Designing a minibinder against a Bacillales tetratricopeptide repeat protein

The chemical problem at this mostly helical site is that hydrophobic side chains lie right beside charged ones. A binder has to cover the greasy patches while leaving the nearby lysines, arginines and aspartate with a partner or access to water. The target is a tetratricopeptide repeat-containing protein from Bacillales, possibly just one domain of it. All complexes described here are models, and the binding outcomes drawn from them are predictions, not measurements.

Target sequence: MKLKRKEELKMKDQLEQARSLGKAGRLEEAGELLILLAADHPDDARLQFECARAMDRTGKETSAVPYYKRAILLGLPESKLKDAYLGLGSTLRTLGRYRQSLAVLEKGSGRFPEDRALQVFRAMTLYNLGEHKEAMRLLLVNLADTAADGEINKYEAAIRFYAGHLDQVWE

Starting 76-residue binder: DLAALIRALRSGDKAEAERILERMYEESQRRGPSPSYIPDDDYIAMRRSIQRGAVDMVLLFLDDISGGELDVLEDL

Computed backbone of the complex, before any changes:
């Protein structure tokens, strides 16, 4: 009990050190500390997530994947969990792992059906898989749902209709 | 080596797991870039995780190296 509380305080001090390094632009040093912290606290989902982000920020996308997966499996607060699905999906897409990216983004969209960013990233991965019509449909529907521009909004009904009929020639 | 490493991890034989991982890492470095390449940071993370008994974390790294063929990741 008292030893467990001391370990949590030490972990929090080390995490603040890593965050300070990141804010100072010392991204590689922050990542090195986070790798060790994540290994020392394998059940701390936020540490896994922060380590994943650090790997992405230093161009180590392959190394980020297991940390994102661990964080999702452990569970995160809903806002962080959504970010983890998006981060993993985007990282997998960057690595050319399009089927895995799509599977993750679909799971994220199922969990967070109101989140537009997940749908936009899913559309990008659909494009990479050659599903161009579905990618365009998804983006056009999201544009129609979220546009604040008055000119776009005048055509909302048309945009929604053509999103499902992009290849149709009308006589 | 991958099957032997997984067996050592699941049996809790940390010393054997570290030996197998080191051999895999050194072979990976000699071959150079490939789908089974083990970056320095991944080796450091896995070795530390072995020392801490964090078997699930090591399995996640190994699953990624193997192309996602380990069962531990089907539940995302």
């Amino acid at each position: 009990m008292k030893l467990k509380r001391k370990e949590e305080l030490k972990m929090k001090d080390q995490l603040e050190q890593a965050r300070s390094l990141g804010k100072a632009g010392r991204l590689e040093e922050a990542g090195e500390l986070l790798i060790l912290l994540a290994a020392d606290h394998p059940d701390d989902a936020r540490l896994q997530f922060e380590c994943a982000r650090a790997m992405d920020r230093t161009g180590k996308e392959t190394s980020a994947v297991p940390y994102y997966k661990r964080a999702i499996l452990l569970g995160l607060p809903e806002s962080k969990l959504k970010d983890a699905y998006l981060g993993l999906g985007s990282t997998l897409r960057t690595l050319g792992r399009y089927r895995q990216s799509l599977a993750v983004l679909e799971k994220g969209s199922g969990r967070f059906p109101e989140d537009r960013a997940l749908q936009v990233f899913r559309a990008m991965t659909l494009y990479n898989l050659g599903e161009h019509k579905e990618a365009m449909r998804l983006l056009l529907v999201n544009l129609a749902d979220t546009a604040a521009d008055g000119e776009i909004n005048k055509y909302e009904a048309a945009i929604r209709f053509y999103a499902g009929h992009l290849d149709q020639v009308w006589e | 080596d991958l099957a032997a490493l997984i067996r050592a991890l699941r049996s809790g034989d940390k010393a054997e797991a570290e030996r197998i991982l080191e051999r895999m890492y050194e072979e990976s470095q000699r071959r150079g870039p490939s789908p089974s390449y083990i970056p320095d940071d991944d080796y450091i993370a896995m070795r530390r995780s072995i020392q801490r008994g964090a078997v699930d974390m090591v399995l996640l790294f190994l699953d990624d190296i193997s192309g996602g063929e380990l069962d531990v990741l089907e539940d995302l």

At the start, the binder's helix 3 lies against target I35, L36, A39 and D40, its helix 4 covers target V65, P66, Y67 and R70, and its tail reaches target K69, I72 and L73. Every mutation is in the binder, and each design is compared with the template, meaning the best design so far.

The first design, D64A in helix 4, is predicted to improve binding. The aspartate packs against target V65 and forms a salt bridge with target R97. Alanine gives up the bridge but touches both V65 and P66 and hydrogen-bonds to R97 through its backbone, while the binder's tail loses contacts with target K69 and I72. A small neutral group probably suits this nonpolar spot better than a carboxylate, which is costly to strip of water. This design becomes the template.

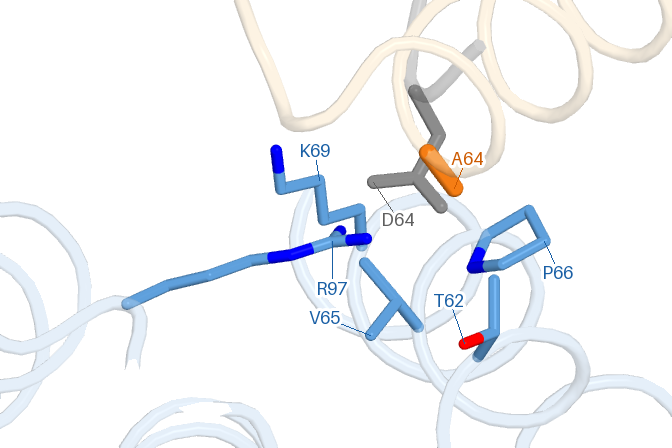
D64A beside target T62, V65, P66, K69 and R97, with the old side chain gray, the new one orange and target residues blue. Dashes in these pictures mark polar contacts in a single prediction; the description keeps to bonds found in a majority of the models.

P39S, in a binder loop, is expected to enhance affinity. The proline has no stable contact, and the serine only grazes target S63, though binder L76 regains its contact with target K69. Replacing proline may let the loop relax, but the contacts explain little. The template now carries D64A and P39S.

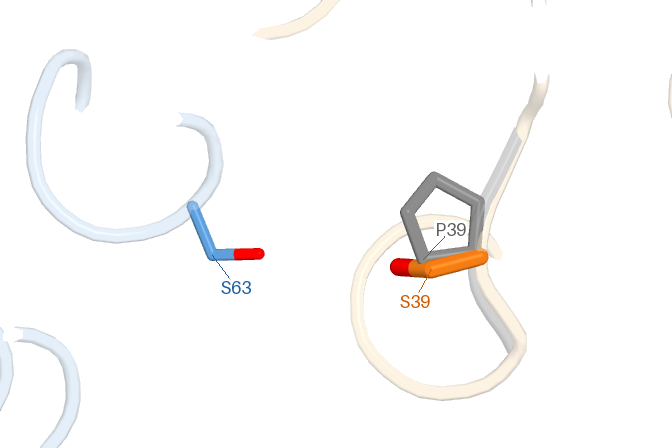
P39S near target S63.

A64S is predicted to leave binding about the same. Serine keeps alanine's contacts with target V65, P66 and R97 and adds a hydrogen bond to the backbone of target T62. That bond may only repay the cost of taking the hydroxyl out of water. Either small residue seems to fit, and alanine stays.

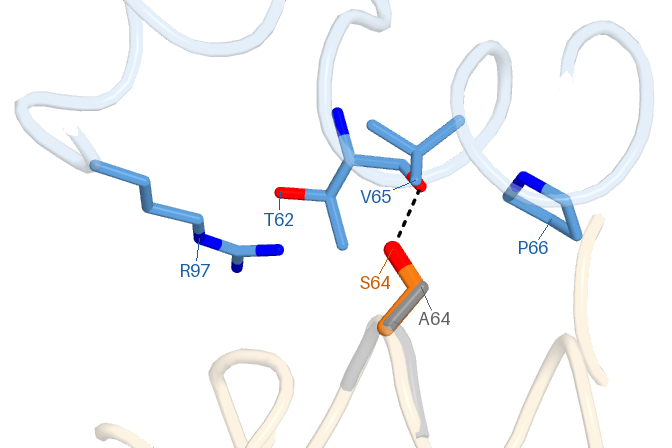
A64S with target T62, V65, P66 and R97.

Lengthening an acid in helix 3 with D41E is predicted to be harmless, with no gain. Aspartate rests on target I35 and pairs with target K60. Glutamate touches both, but loses the salt bridge and approaches the like charge of target E28. A new hydrogen bond from binder R52 to the backbone of target D40 may compensate. The template keeps aspartate.

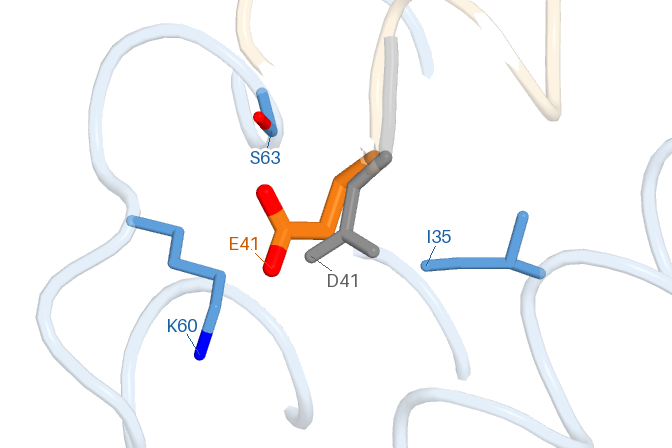
D41E with target I35, K60 and S63.

A54I, in the loop before helix 4, is predicted to impair binding. Both residues lie against target P42, so the extra bulk finds no new partner. Meanwhile binder R48 loses contact with target L36, and binder R52 gains a hydrogen bond to the backbone of target A39. The branched side chain may nudge helix 3 out of place, and alanine is retained.

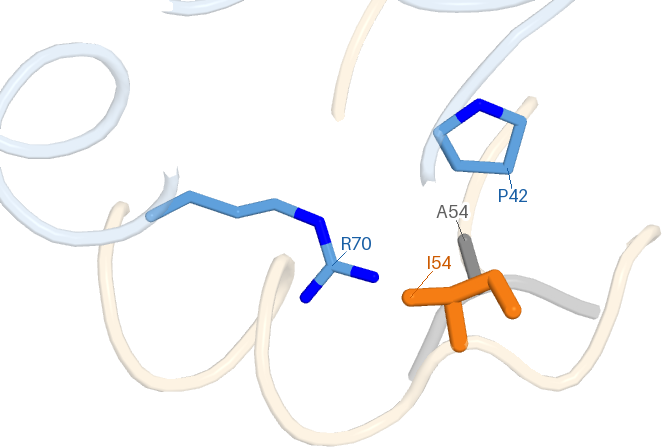
A54I near target P42 and R70.

Together, I44K and D56S are expected to reduce affinity. In helix 3, I44 brushes target I35 and L36, whereas lysine finds no lasting partner. In helix 4, the salt bridge from D56 to target R70 becomes a hydrogen bond from serine. Losing either the greasy contact or the charge pair could be responsible, and neither mutation is kept.

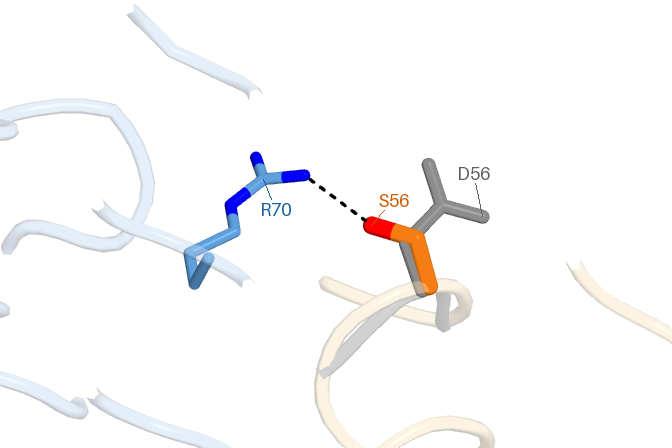
D56S beside target R70.

R48I in helix 3 is predicted to have little effect on binding. Arginine lays its chain along target L36 and A39 and forms a salt bridge with target D40, while isoleucine touches only A39. The contacts do not explain why so much can go, but the bridge appears dispensable in this template. Arginine remains.

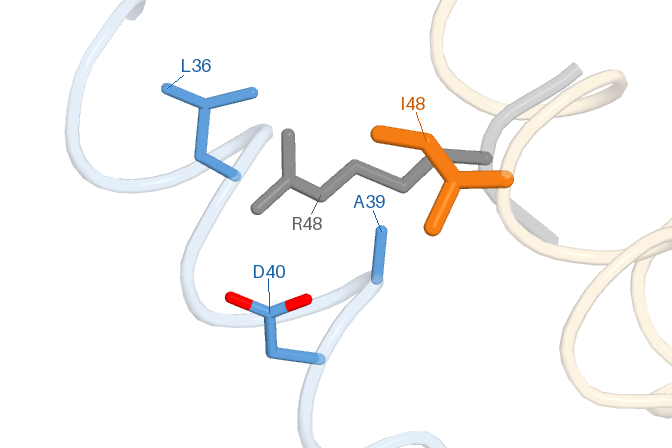
R48I with target L36, A39 and D40.

At the binder's C-terminus, L76Q is expected to leave affinity essentially unchanged. Leucine lies against target K69 and I72, with a backbone hydrogen bond to target K107, and glutamine holds none of these contacts. A chain end is often mobile, so they may be worth little. The template is unchanged.

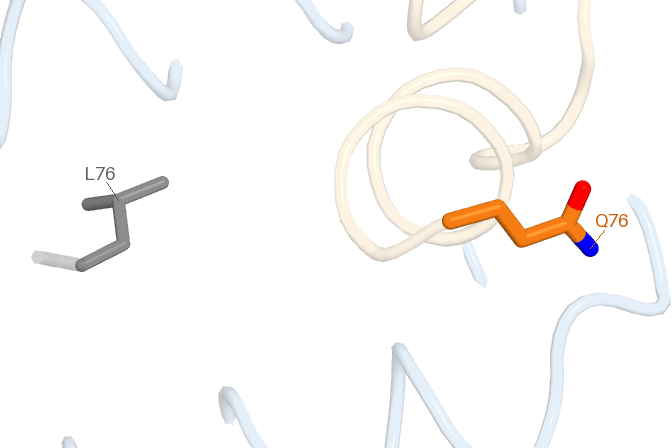
L76Q, with the old binder laid onto the new pose and no target residue close enough to draw.

L2R in helix 1 is predicted to be neutral. Neither leucine nor arginine makes steady contact with the target, so the added charge has no evident partner there. It is not carried forward.

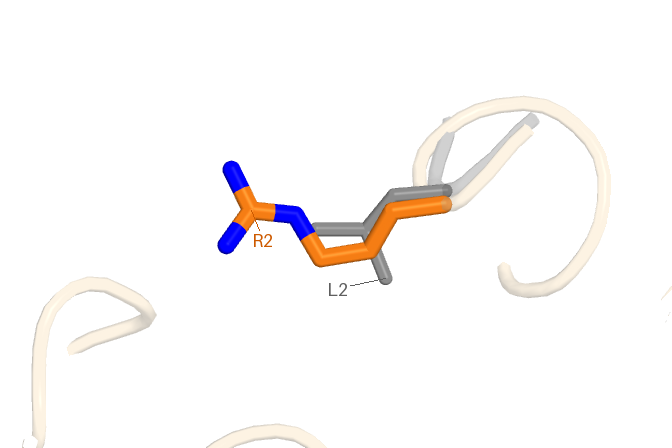
L2R, with no target residue near enough to be shown.

Combining S49E in helix 3 with F61Y in helix 4 is predicted to destabilize the complex severely. In the template, S49 skims target A39, and F61 packs against target P66 and Y67. The mutant cannot be placed on the target with confidence, so its contacts are unknown and this design alone cannot assign blame. The pair is dropped.

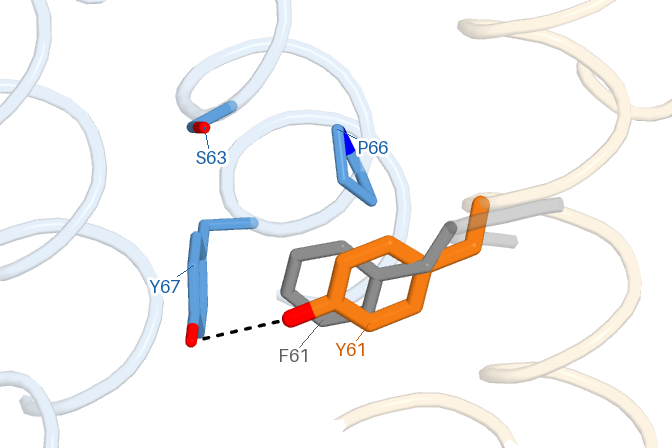
F61Y with target S63, P66 and Y67.

F61Y by itself is predicted to diminish binding sharply, so it would suffice to account for the previous result. Tyrosine still sits against target P66 and Y67 and even adds a hydrogen bond to Y67. The likely cost is fitting a polar hydroxyl into a snug, nonpolar spot, which that bond does not repay. Phenylalanine stays.

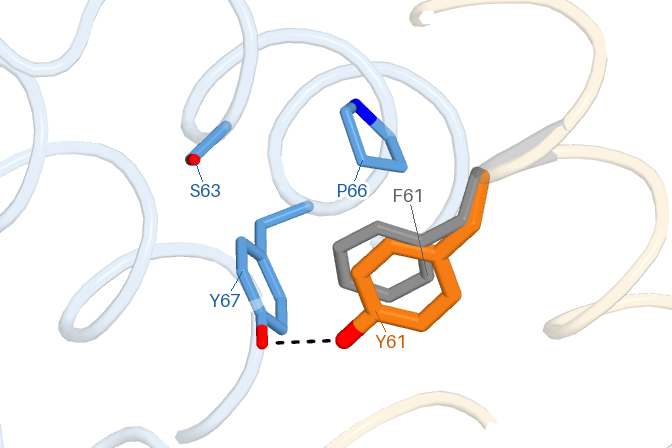
F61Y as a single mutation, beside target S63, P66 and Y67.

The design with F61V and L76I is predicted to impair binding. Valine touches target P66 but no longer reaches Y67, and the terminal isoleucine trades target K69, I72 and K107 for target L73. Since L76Q shed the same tail contacts harmlessly, the missing ring is the likelier cause, though F61V is not tested alone. Neither mutation is kept.

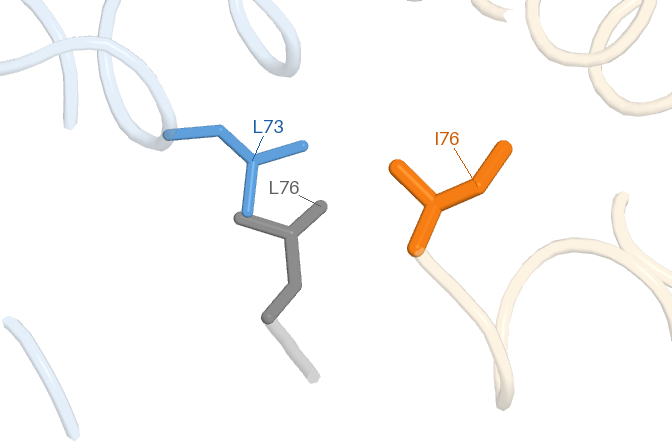
L76I near target L73, with the old binder superimposed on the new pose.

For F61L, the prediction is a large reduction in affinity. Leucine also keeps target P66 and loses Y67. The changes spread along the chain, as binder A64 lets go of target V65 and R97, and binder G67 loses its backbone hydrogen bond to target Q100. Hydrophobicity alone seems insufficient, and the flat phenyl ring, which is retained, may seat this whole stretch.

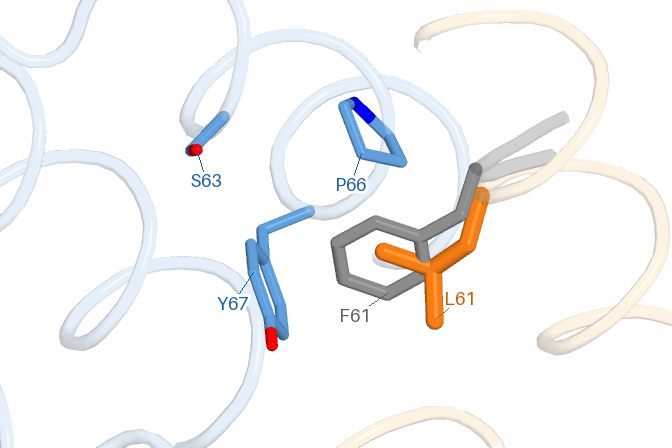
F61L with target S63, P66 and Y67.

F61Y paired with L76F is predicted to be harmful, though less so than F61Y alone. Tyrosine again packs against target P66 and Y67 and hydrogen-bonds to Y67. The terminal phenylalanine loses the backbone bond to target K107 but keeps K69 and I72 and extends to target L73, L88 and V104. That wider hydrophobic contact plausibly offsets some of the damage, but the template stands.

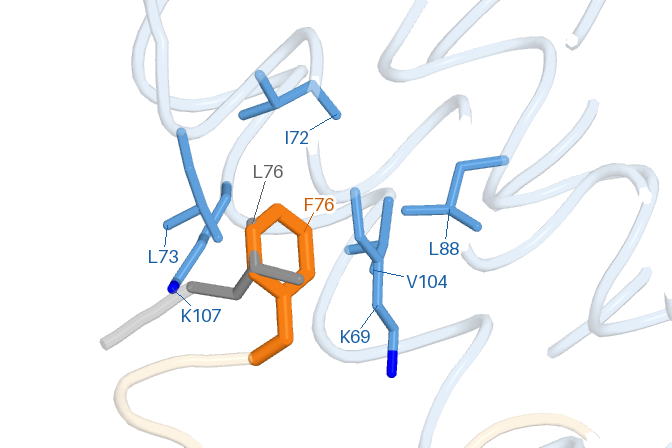
L76F among target K69, I72, L73, L88, V104 and K107.

P35A with R52N is predicted to boost binding. Binder position 35 is in a loop and has no steady target contact before or after. In helix 3, R52 forms a salt bridge with target D40, whereas asparagine hydrogen-bonds to D40 and to the backbone of target A39. A short amide may fit here with less loss of flexibility, but the loop change could also contribute, so the credit belongs to the pair. Both enter the template.

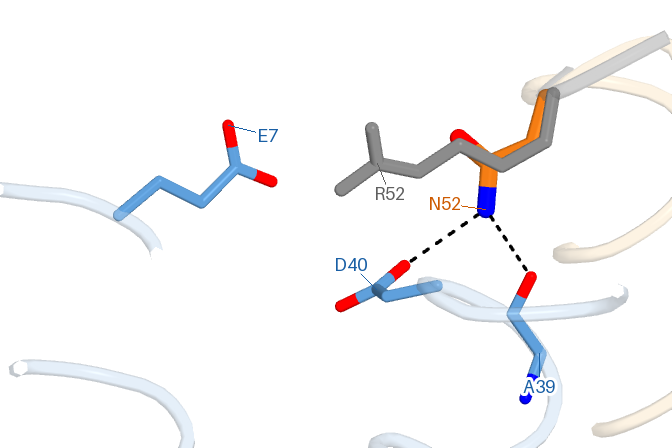
R52N with target E7, A39 and D40.

On this template, R48F is predicted to destabilize the complex. Phenylalanine keeps arginine's packing against target L36 and A39 but loses the salt bridge to target D40, and binder N52 also loses its hydrogen bond to D40. Because R48I gave up the bridge harmlessly, the ring's bulk may be the trouble, or the bridge may matter more once R52 is gone. Arginine is kept.

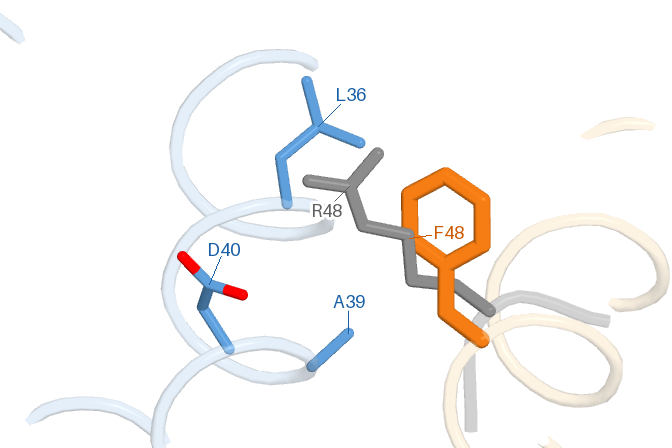
R48F with target L36, A39 and D40.

The best design overall carries P35A, P39S, R52N and D64A. It is predicted to bind far better than the starting binder, and its interface is modeled with confidence.

Final sequence: DLAALIRALRSGDKAEAERILERMYEESQRRGPSASYISDDDYIAMRRSIQNGAVDMVLLFLDAISGGELDVLEDL

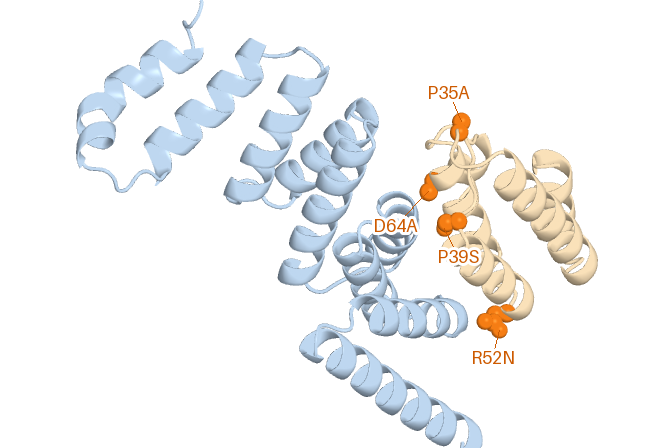
The final complex, with the target pale blue, the binder pale orange and side chains that differ from the start as orange spheres.

For this target, the predictions most clearly favor phenylalanine at binder position 61 against target P66 and Y67, flanked by hydrophobic binder M57 and L60. They favor a small neutral residue at binder 64 beside target V65 and P66, alanine at 54 against target P42, and serine over proline at 39. Near target A39 and D40, the preferred arrangement is binder R48 with N52, the latter tested only alongside A35. Binder acids supply the surrounding charge pairs, D41 with target K60, D56 with target R70 and D63 with target K69, although a modeled salt bridge does not always bring a gain. The predictions argue against tyrosine or aliphatic residues at binder 61, aspartate at 64, branched bulk at 54, phenylalanine at 48, and changing I44 and D56 together to lysine and serine.